Biochemist: Which surface does this antibody Fv cover on its target, a pyrimidine/purine nucleoside phosphorylase from Betaproteobacteria?

The target sequence is MSITEKIDGIAVATKANVYFDGKCVSHGIQFADGTKKSVGVILPATLTFNTGAPEVMEGVAGSCRVRLKGPDGEPGEWKTYGAGQSFDVPGNSSFDIEVSGEPYHYICHFG

The starting design is VH: QVQLKESGPGLVAPSQSLSITCTVSGFSLTQWPVHWVRQPPGKGLEWLGVIDYNGDARYNSALMSRLSINRDNSKSQVFLKLNSLQTDDTAIYYCARQWGRHGEGYDYWGQGTLVTVSA VL: DIQMTQSPASLSASVGETVTITCRASENIYDYLAWYQHKQGKSPQLLVYNAANLLEGVPSRFSGSGSGTQFSLKINSLQPEDFGSYYCQHNSPFRQTFGGGTKLEIK

Modelled complex:
């Protein structure tokens, strides 16, 4: 099990992305080779996110339940993810994420 | 299916205000930012501003003293207001949906509405 | 503010030719750049995001490249439906600026 505790050598976009009245806040980050990711936190809530490019959500702290949009457009089954676990989200799709109790902290890989 | 449609006044006199309504369908304004872009006759595209997930707006710095963007989520409408009109504000005005949540671009655009500013 | 300089302003080419359109940023914008196609009487259409990634459904004859301050859109083996105007756009959390456009006309 591996938890990413820090990321070195990056540029951080100082203006955050604020979603759903502050229930999710993230900062874009960029590596020297041009790779872009974001780091963020989701407070207790049930939120729906829509994707452009495909994403991988890597858990850093806390836990969440996630259900992806199925091939038929209907929500799939809820699955639980915590620190050190990741889930993939297809491009041009959506996912519901539920955070209960403690905030969920993540790194989003996209591109 | 995702659609955006602009509705504007057509002809407006200088010094007055322009109001354009973007009516959207097939998506929620709380989950997709909407941008405004204009194209003056014979010229290129000019970004005007955006209204984000939580209703906060940002504006092109050259226009921000005259520009406001608001929305009504229950009516699925975004509003553009431009004050103190000049003839060079003549343009086709578009609203467009932000694709992705990391600033990848705009995937759906309205058909555009022509606004002419003349006496 | 950032300036996006697109060249050429207009370009004539024949079906089957390969063309390249360039876009230069006044400062380092990393890969925060998109390309759009805009045909007369239609709405703009997103082609490329993050400088080099083709949107799903865009023909593979389109390719984007570049980073920093210099970017290109290349169209291999032009088809009749490719004629129109093309715009680059710097797209970041702070700024959105379009280039001046390139009109691609049939020779």
């Amino acid at each position: 099990m591996s938890i990413t505790e820090k990321i070195d050598g990056i540029a951080v976009a100082t203006k955050a992305n604020v979603y759903f009245d502050g229930k999710c806040v993230s900062h874009g980050i960029q590596f020297a080779d041009g790779t872009k990711k974001s780091v963020g936190v989701i407070l207790p809530a049930t939120l729906t996110f829509n994707t452009g490019a495909p994403e991988v959500m890597e858990g850093v702290a806390g836990s969440c339940r996630v259900r992806l949009k199925g091939p038929d457009g209907e929500p799939g089954e809820w699955k639980t993810y915590g620190a050190g676990q990741s889930f993939d989200v297809p491009g041009n799709s959506s996912f519901d994420i539920e955070v209960s109790g403690e905030p969920y902290h993540y790194i989003c890989h996209f591109g | 299916q995702v659609q955006l449609k602009e509705s504007g006044p057509g002809l407006v006199a200088p010094s007055q205000s322009l109001s354009i309504t973007c009516t959207v369908s097939g998506f929620s304004l709380t989950q997709w930012p909407v941008h405004w872009v204009r194209q003056p006759p014979g010229k290129g595209l000019e970004w005007l501003g955006v209204i984000d997930y939580n209703g906060d707006a940002r504006y092109n710095s050259a226009l921000m003293s005259r520009l406001s963007i608001n929305r009504d989520n229950s009516k699925s409408q975004v509003f553009l207001k431009l004050n103190s009109l000049q003839t060079d504000d003549t343009a086709i005005y578009y609203c467009a949906r932000q694709w992705g949540r990391h600033g990848e671009g705009y995937d759906y655009w309205g058909q555009g509405t022509l606004v002419t500013v003349s006496a | 503010d950032i300036q996006m300089t697109q060249s050429p302003a207009s370009l004539s080419a024949s079906v089957g030719e390969t063309v390249t359109i360039t876009c230069r940023a006044s400062e380092n914008i990393y890969d925060y750049l998109a390309w759009y196609q805009h045909k007369q009487g239609k709405s703009p259409q997103l082609l490329v995001y993050n400088a080099a990634n083709l949107l799903e459904g865009v023909p593979s004859r389109f390719s984007g490249s570049g980073s920093g301050t210099q970017f290109s859109l290349k169209i291999n083996s032009l088809q009749p439906e490719d004629f129109g105007s093309y715009y680059c756009q710097h797209n970041s959390p702070f700024r959105q600026t379009f280039g001046g456009g390139t009109k691609l006309e049939i020779k």

Structural biologist: It covers several strands and their adjoining loops, including the target's aromatic Tyr19, Phe49 and Phe110 and charged Lys36 and Glu55. All structures and binding effects here are model predictions, so experiments might show something different. HC and LC mark the binder's heavy and light chains, and numbering is sequential along each chain, with no antibody scheme applied.

Biochemist: If we make HC Y53N, in CDR-H2, do we lose affinity?

Structural biologist: Yes, predicted affinity falls sharply. HC Tyr53 rests against target Tyr19, and with asparagine the binder has no reliable placement. A small polar amide probably cannot replace the broad contact between two rings.

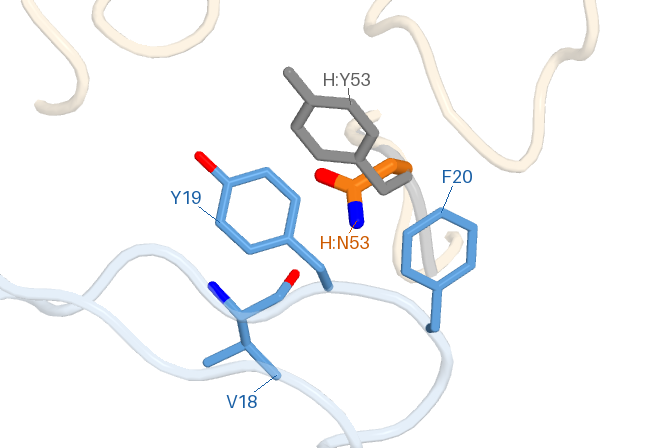
HC Y53N overlaid on the earlier pose, with the old side chain gray, the new one orange, and target Val18, Tyr19 and Phe20 blue. These views use one predicted model apiece and draw its polar contacts as dashes; the text counts only contacts that most of the models share.

Biochemist: Is HC N54H, next door, expected to enhance or reduce affinity?

Structural biologist: It is expected to reduce it greatly. HC Asn54 only grazes target Val18 and Asp21, yet the histidine variant cannot be positioned with confidence. The bulkier ring may not fit there.

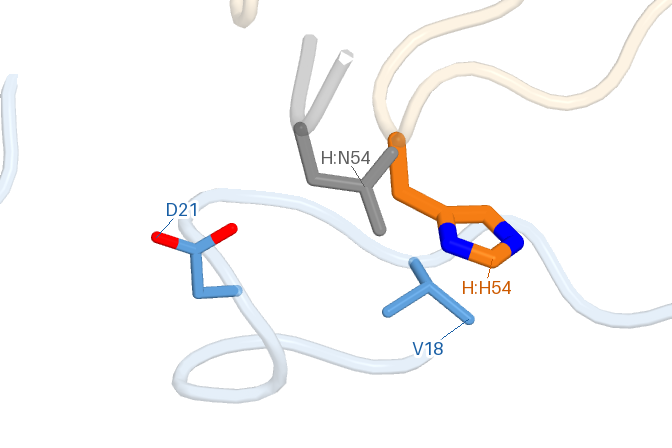
HC N54H beside target Val18 and Asp21.

Biochemist: Gain, loss or no change from HC R101H, in CDR-H3?

Structural biologist: A predicted loss. HC Arg101 lies against target Tyr19 and Phe49 and forms a salt bridge with Glu55. Histidine contacts target Tyr19 and Phe110 and hydrogen-bonds to Tyr19 and, through its own backbone, Asn17, but the salt bridge goes and the binder shifts. Shorter and mostly neutral, it seems a poor substitute for arginine.

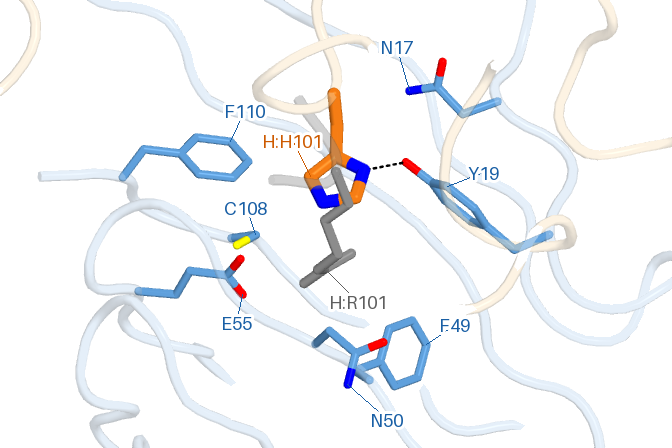
HC R101H among target Asn17, Tyr19, Phe49, Glu55 and Phe110.

Biochemist: If we introduce LC Y49Q, in the framework, should we expect the binder to improve?

Structural biologist: No, expect a decline. LC Tyr49 covers target Ala53, whereas the glutamine variant's binding position is uncertain. An aromatic face plausibly suits that methyl group better than a flexible amide does.

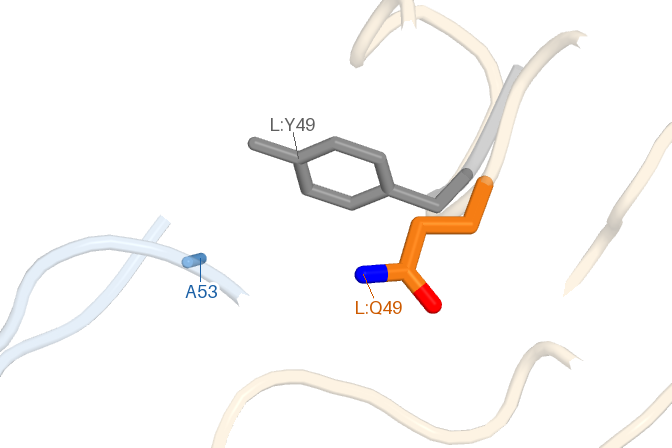
LC Y49Q overlaid on the earlier pose, beside target Ala53.

Biochemist: Does HC G100E, in CDR-H3, bind more tightly or more loosely than the running best?

Structural biologist: Far more loosely, by prediction. HC Gly100 brushes target Thr51 and Gly52, and no dependable arrangement emerges with glutamate. There may be no room for a side chain, or the loop may need glycine's backbone freedom.

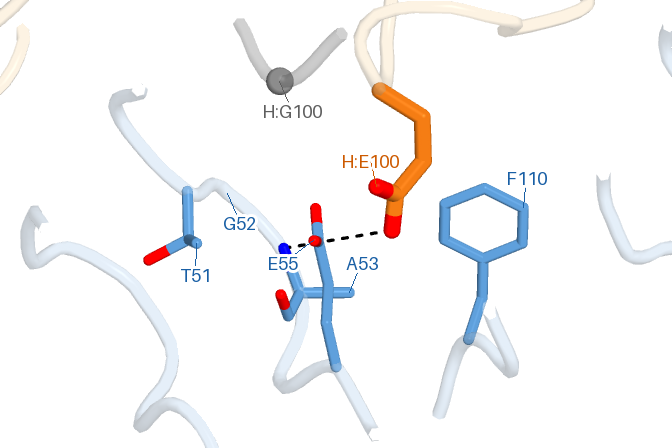
HC G100E near target Thr51, Gly52 and Glu55.

Biochemist: Will the target be bound less tightly after HC E104D, in the same loop?

Structural biologist: Yes, less tightly in the model. HC Glu104 just reaches target Ala53. Aspartate gains a salt bridge with target Lys36, but the binder moves, losing the HC Trp99 hydrogen bond to target Asn92 and HC Arg101's contact with target Tyr19. The rearrangement apparently costs more than the new charge pair returns.

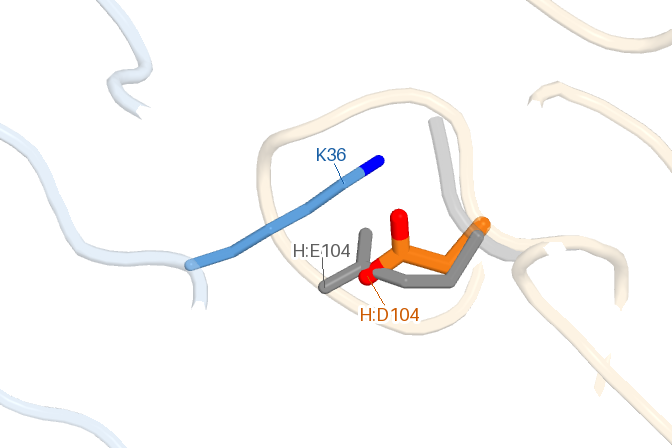
HC E104D near target Lys36, with the old binder overlaid on the new pose.

Biochemist: If we make HC Q31E, in CDR-H1, do we lose affinity?

Structural biologist: No, we are predicted to gain it, and this becomes the running best. HC Gln31 sits against target Phe20 and Thr48. Glutamate keeps the Thr48 contact and adds a hydrogen bond from its backbone to target Asn50. The similarly sized side chain may seat the loop better, though the contacts show no clear role for its charge.

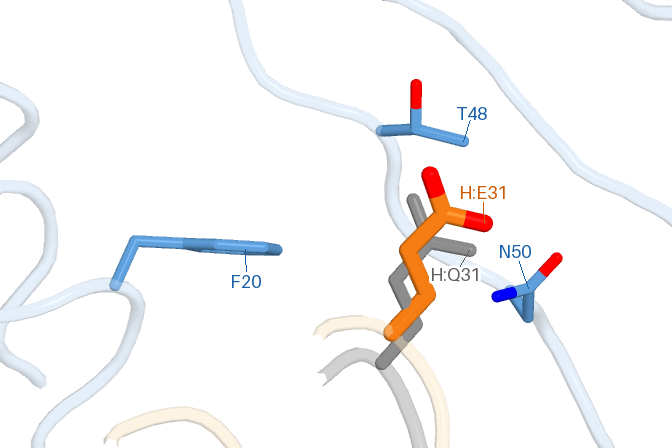
HC Q31E with target Phe20, Thr48 and Asn50.

Biochemist: Is HC E104T expected to enhance or reduce affinity?

Structural biologist: A large reduction is expected. In the running best, HC Glu104 touches target Ala53 and hydrogen-bonds to its backbone, while threonine leaves the docking unresolved. Since aspartate also does worse, glutamate's length probably matters.

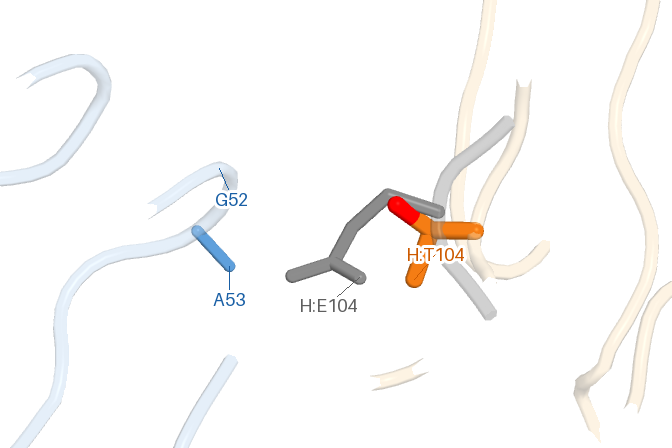
HC E104T overlaid on the earlier pose, beside target Gly52 and Ala53.

Biochemist: Gain, loss or no change from HC S28P/H102N together with LC N91L/F94Y?

Structural biologist: A predicted gain, and all four are carried forward. HC position 28, in CDR-H1, and LC position 91, in CDR-L3, have no consistent target contact before or after. In CDR-H3, HC Asn102 keeps histidine's contact with target Phe110 but drops its hydrogen bond to Glu55. In CDR-L3, LC Tyr94 merely skims target Lys15, where phenylalanine lies against Ala13, Lys15 and Ala16.

Elsewhere, HC Asp56 gains a salt bridge with target Lys15, HC Glu31 now bonds to target Asn50 through its side chain, and HC Glu104 loses its bond to target Ala53. This step alone cannot assign credit to any one change.

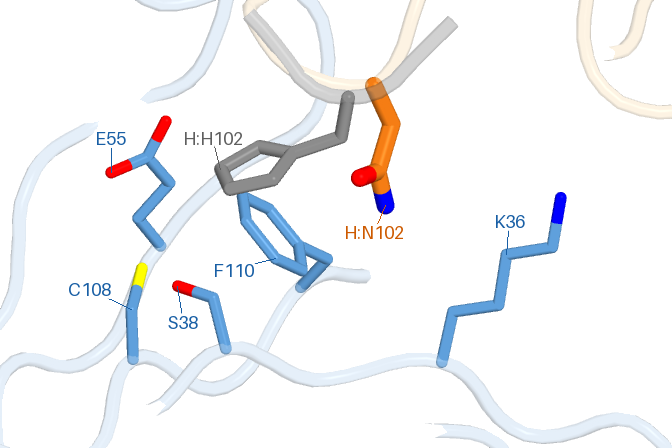
HC H102N among target Lys36, Glu55 and Phe110.

Biochemist: If we introduce LC Y30L, in CDR-L1, should we expect improvement?

Structural biologist: No, expect a steep decline. Both side chains contact target Asp33 and Gly34, so the local contacts don't explain it. Farther away, HC Asn54 loses its contact with target Val18 and its hydrogen bond to the Asp21 backbone, suggesting that tyrosine helps orient the whole binder.

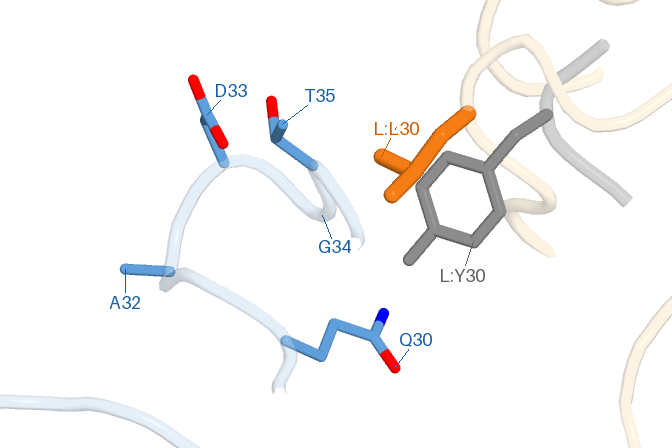
LC Y30L beside target Gln30, Asp33 and Gly34.

Biochemist: Does HC Y53L/N54I with LC Y30R/E56L bind more tightly or more loosely than the running best?

Structural biologist: Much more loosely, the prediction says, with no trustworthy geometry for the complex. The changes remove the rings on target Tyr19 and on Asp33 and Gly34. They also put nonpolar groups in place of two hydrogen-bonding ones: HC Asn54, facing target Asp21, and LC Glu56 of CDR-L2, facing target Asn92. Any of these could contribute.

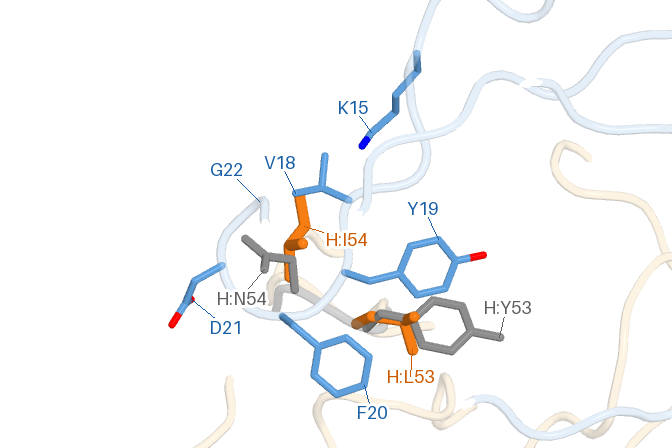
HC Y53L/N54I overlaid on the earlier pose, near target Val18, Tyr19 and Asp21.

Biochemist: Will the target be bound less tightly after LC Y94F, which restores the starting residue?

Structural biologist: No, it is modelled to be bound more tightly, giving a new running best. Tyrosine's faint contact with target Lys15 disappears, and phenylalanine has no stable contact of its own. LC Tyr32 gains a hydrogen bond to target Gln30, although HC Arg58 approaches the similarly charged target Lys15. The benefit looks indirect, and it shows that a successful group of changes can include one worth undoing.

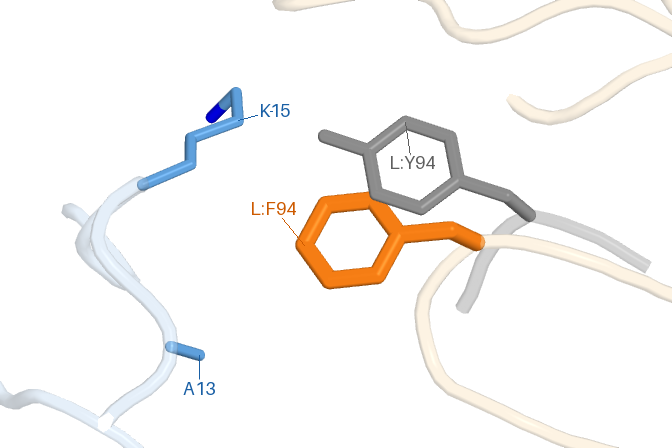
LC Y94F with target Ala13 and Lys15.

Biochemist: If we make HC Y53H with LC Y30H/Y32N/F94N, do we lose affinity?

Structural biologist: Yes, computed affinity drops a long way. HC His53 still meets target Tyr19, LC His30 still meets target Asp33 and Gly34, and LC position 94 remains without a lasting contact. In CDR-L1, LC Tyr32 lies against target Gly34 and Lys36 and hydrogen-bonds to Gln30 and the Gly34 backbone, whereas asparagine scarcely reaches them. That is a plausible cause, but it is not isolated from the other changes.

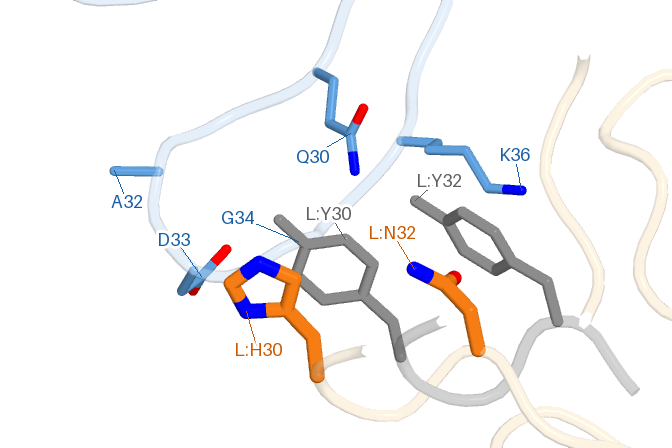
LC Y30H/Y32N beside target Gln30, Asp33, Gly34 and Lys36.

Biochemist: Is the reversal HC N102H expected to enhance or reduce affinity?

Structural biologist: It is expected to reduce it strongly. Histidine keeps asparagine's contact with target Phe110 and adds one with Glu55, but neighbouring HC Arg101 comes off target Tyr19. This single change supports asparagine here, perhaps because the smaller residue leaves arginine room to settle.

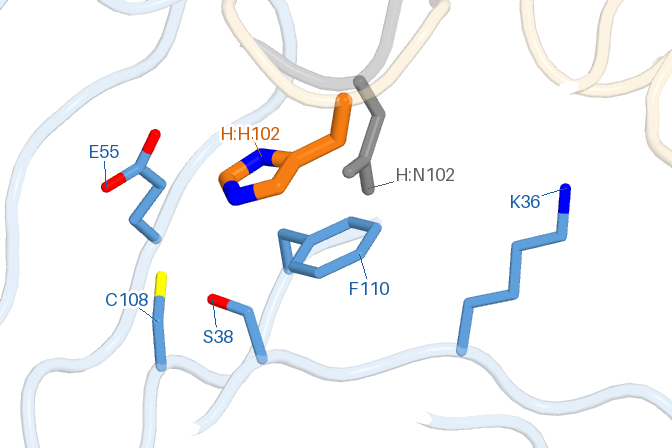
HC N102H among target Lys36, Glu55 and Phe110.

Biochemist: Gain, loss or no change from LC N50T, in CDR-L2?

Structural biologist: A predicted loss. LC Asn50 lightly touches target Ala53, and threonine makes no persistent contact. HC Trp99 also stops packing against target Asn92, and LC Tyr32 loses its bond to target Gln30. Threonine's branching close to the backbone may disturb nearby loops.

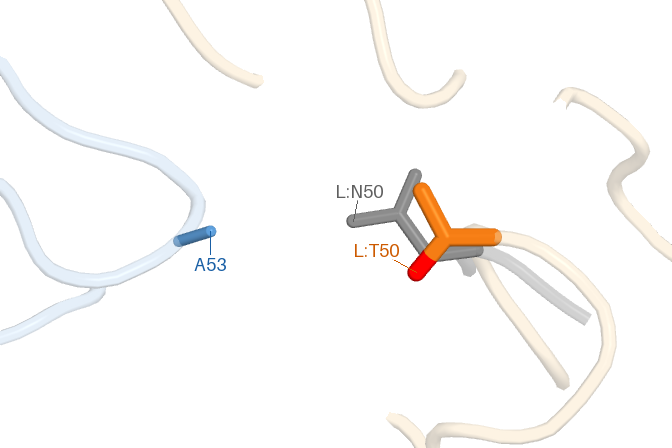
LC N50T near target Ala53.

Biochemist: If we introduce LC N50D, should we expect improvement?

Structural biologist: No, expect no meaningful change, so asparagine stays. Aspartate also gives up the light touch on target Ala53, and HC Arg58 is no longer close to target Lys15. As aspartate resembles asparagine in outline, shape may matter more here than that contact.

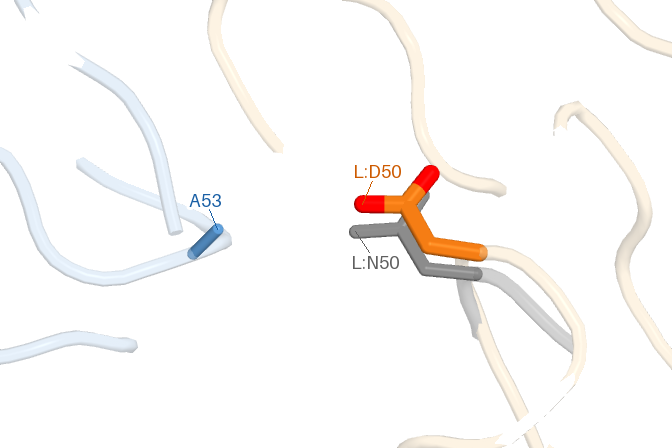
LC N50D near target Ala53.

Biochemist: Will the target be bound less tightly after HC R101H, now made in the current running best?

Structural biologist: Yes, far less tightly by prediction. Histidine hydrogen-bonds to target Glu55, but lacks arginine's salt bridge and its packing against target Tyr19 and Phe49. Both backgrounds suggest that this site needs length and positive charge together.

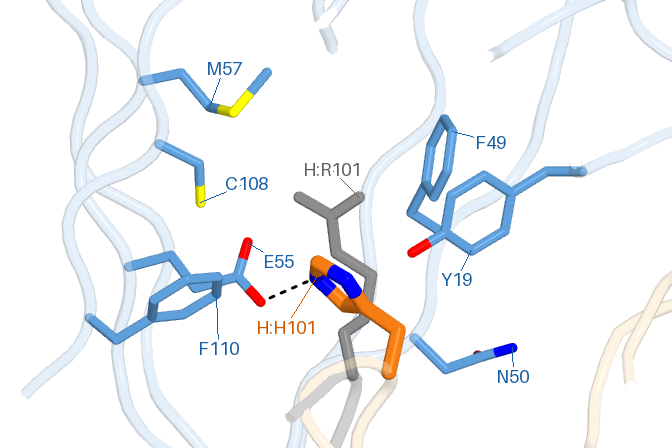
HC R101H among target Tyr19, Phe49 and Glu55.

Biochemist: Which design is best overall?

Structural biologist: The one carrying HC S28P/Q31E/H102N and LC N91L, with LC Phe94 restored. It is predicted to bind far better than the start, and its interface is modelled with confidence.

Its sequence is VH: QVQLKESGPGLVAPSQSLSITCTVSGFPLTEWPVHWVRQPPGKGLEWLGVIDYNGDARYNSALMSRLSINRDNSKSQVFLKLNSLQTDDTAIYYCARQWGRNGEGYDYWGQGTLVTVSA VL: DIQMTQSPASLSASVGETVTITCRASENIYDYLAWYQHKQGKSPQLLVYNAANLLEGVPSRFSGSGSGTQFSLKINSLQPEDFGSYYCQHLSPFRQTFGGGTKLEIK

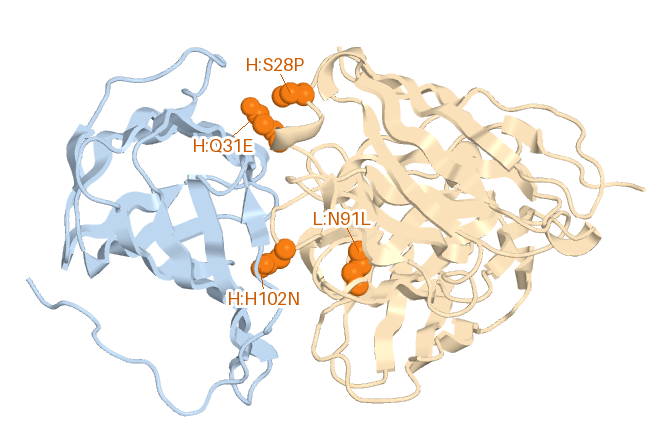
The whole final complex, with the target pale blue, the binder pale orange, and side chains that differ from the start as orange spheres.

Biochemist: So what does this target want from a binder?

Structural biologist: The predictions favor a CDR-H3 in which HC Arg101 spans target Tyr19 and Phe49 and pairs with Glu55. Around it they favor tiny HC Gly100, compact HC Asn102 against target Phe110, and long, acidic HC Glu104. In the other heavy-chain loops they prefer HC Glu31, bonding to target Asn50, and the small amide of HC Asn54, bonding to the target's Asp21 backbone.

They also favor aromatic rings: HC Tyr53 on target Tyr19, LC Tyr30 on target Asp33 and Gly34, and LC Tyr49 on target Ala53. LC Tyr32, HC Trp32, HC Trp99 and the HC Asp56 salt bridge carry contacts too, though none is changed on its own. At the margins, phenylalanine is preferred to tyrosine at LC position 94, and asparagine or aspartate to threonine at LC position 50.

The predictions argue against replacing the contacting tyrosines with smaller residues, shortening HC Arg101 or Glu104, or adding bulk at HC positions 54, 100 and 102. A new contact appears to be a poor trade when it unseats several existing ones.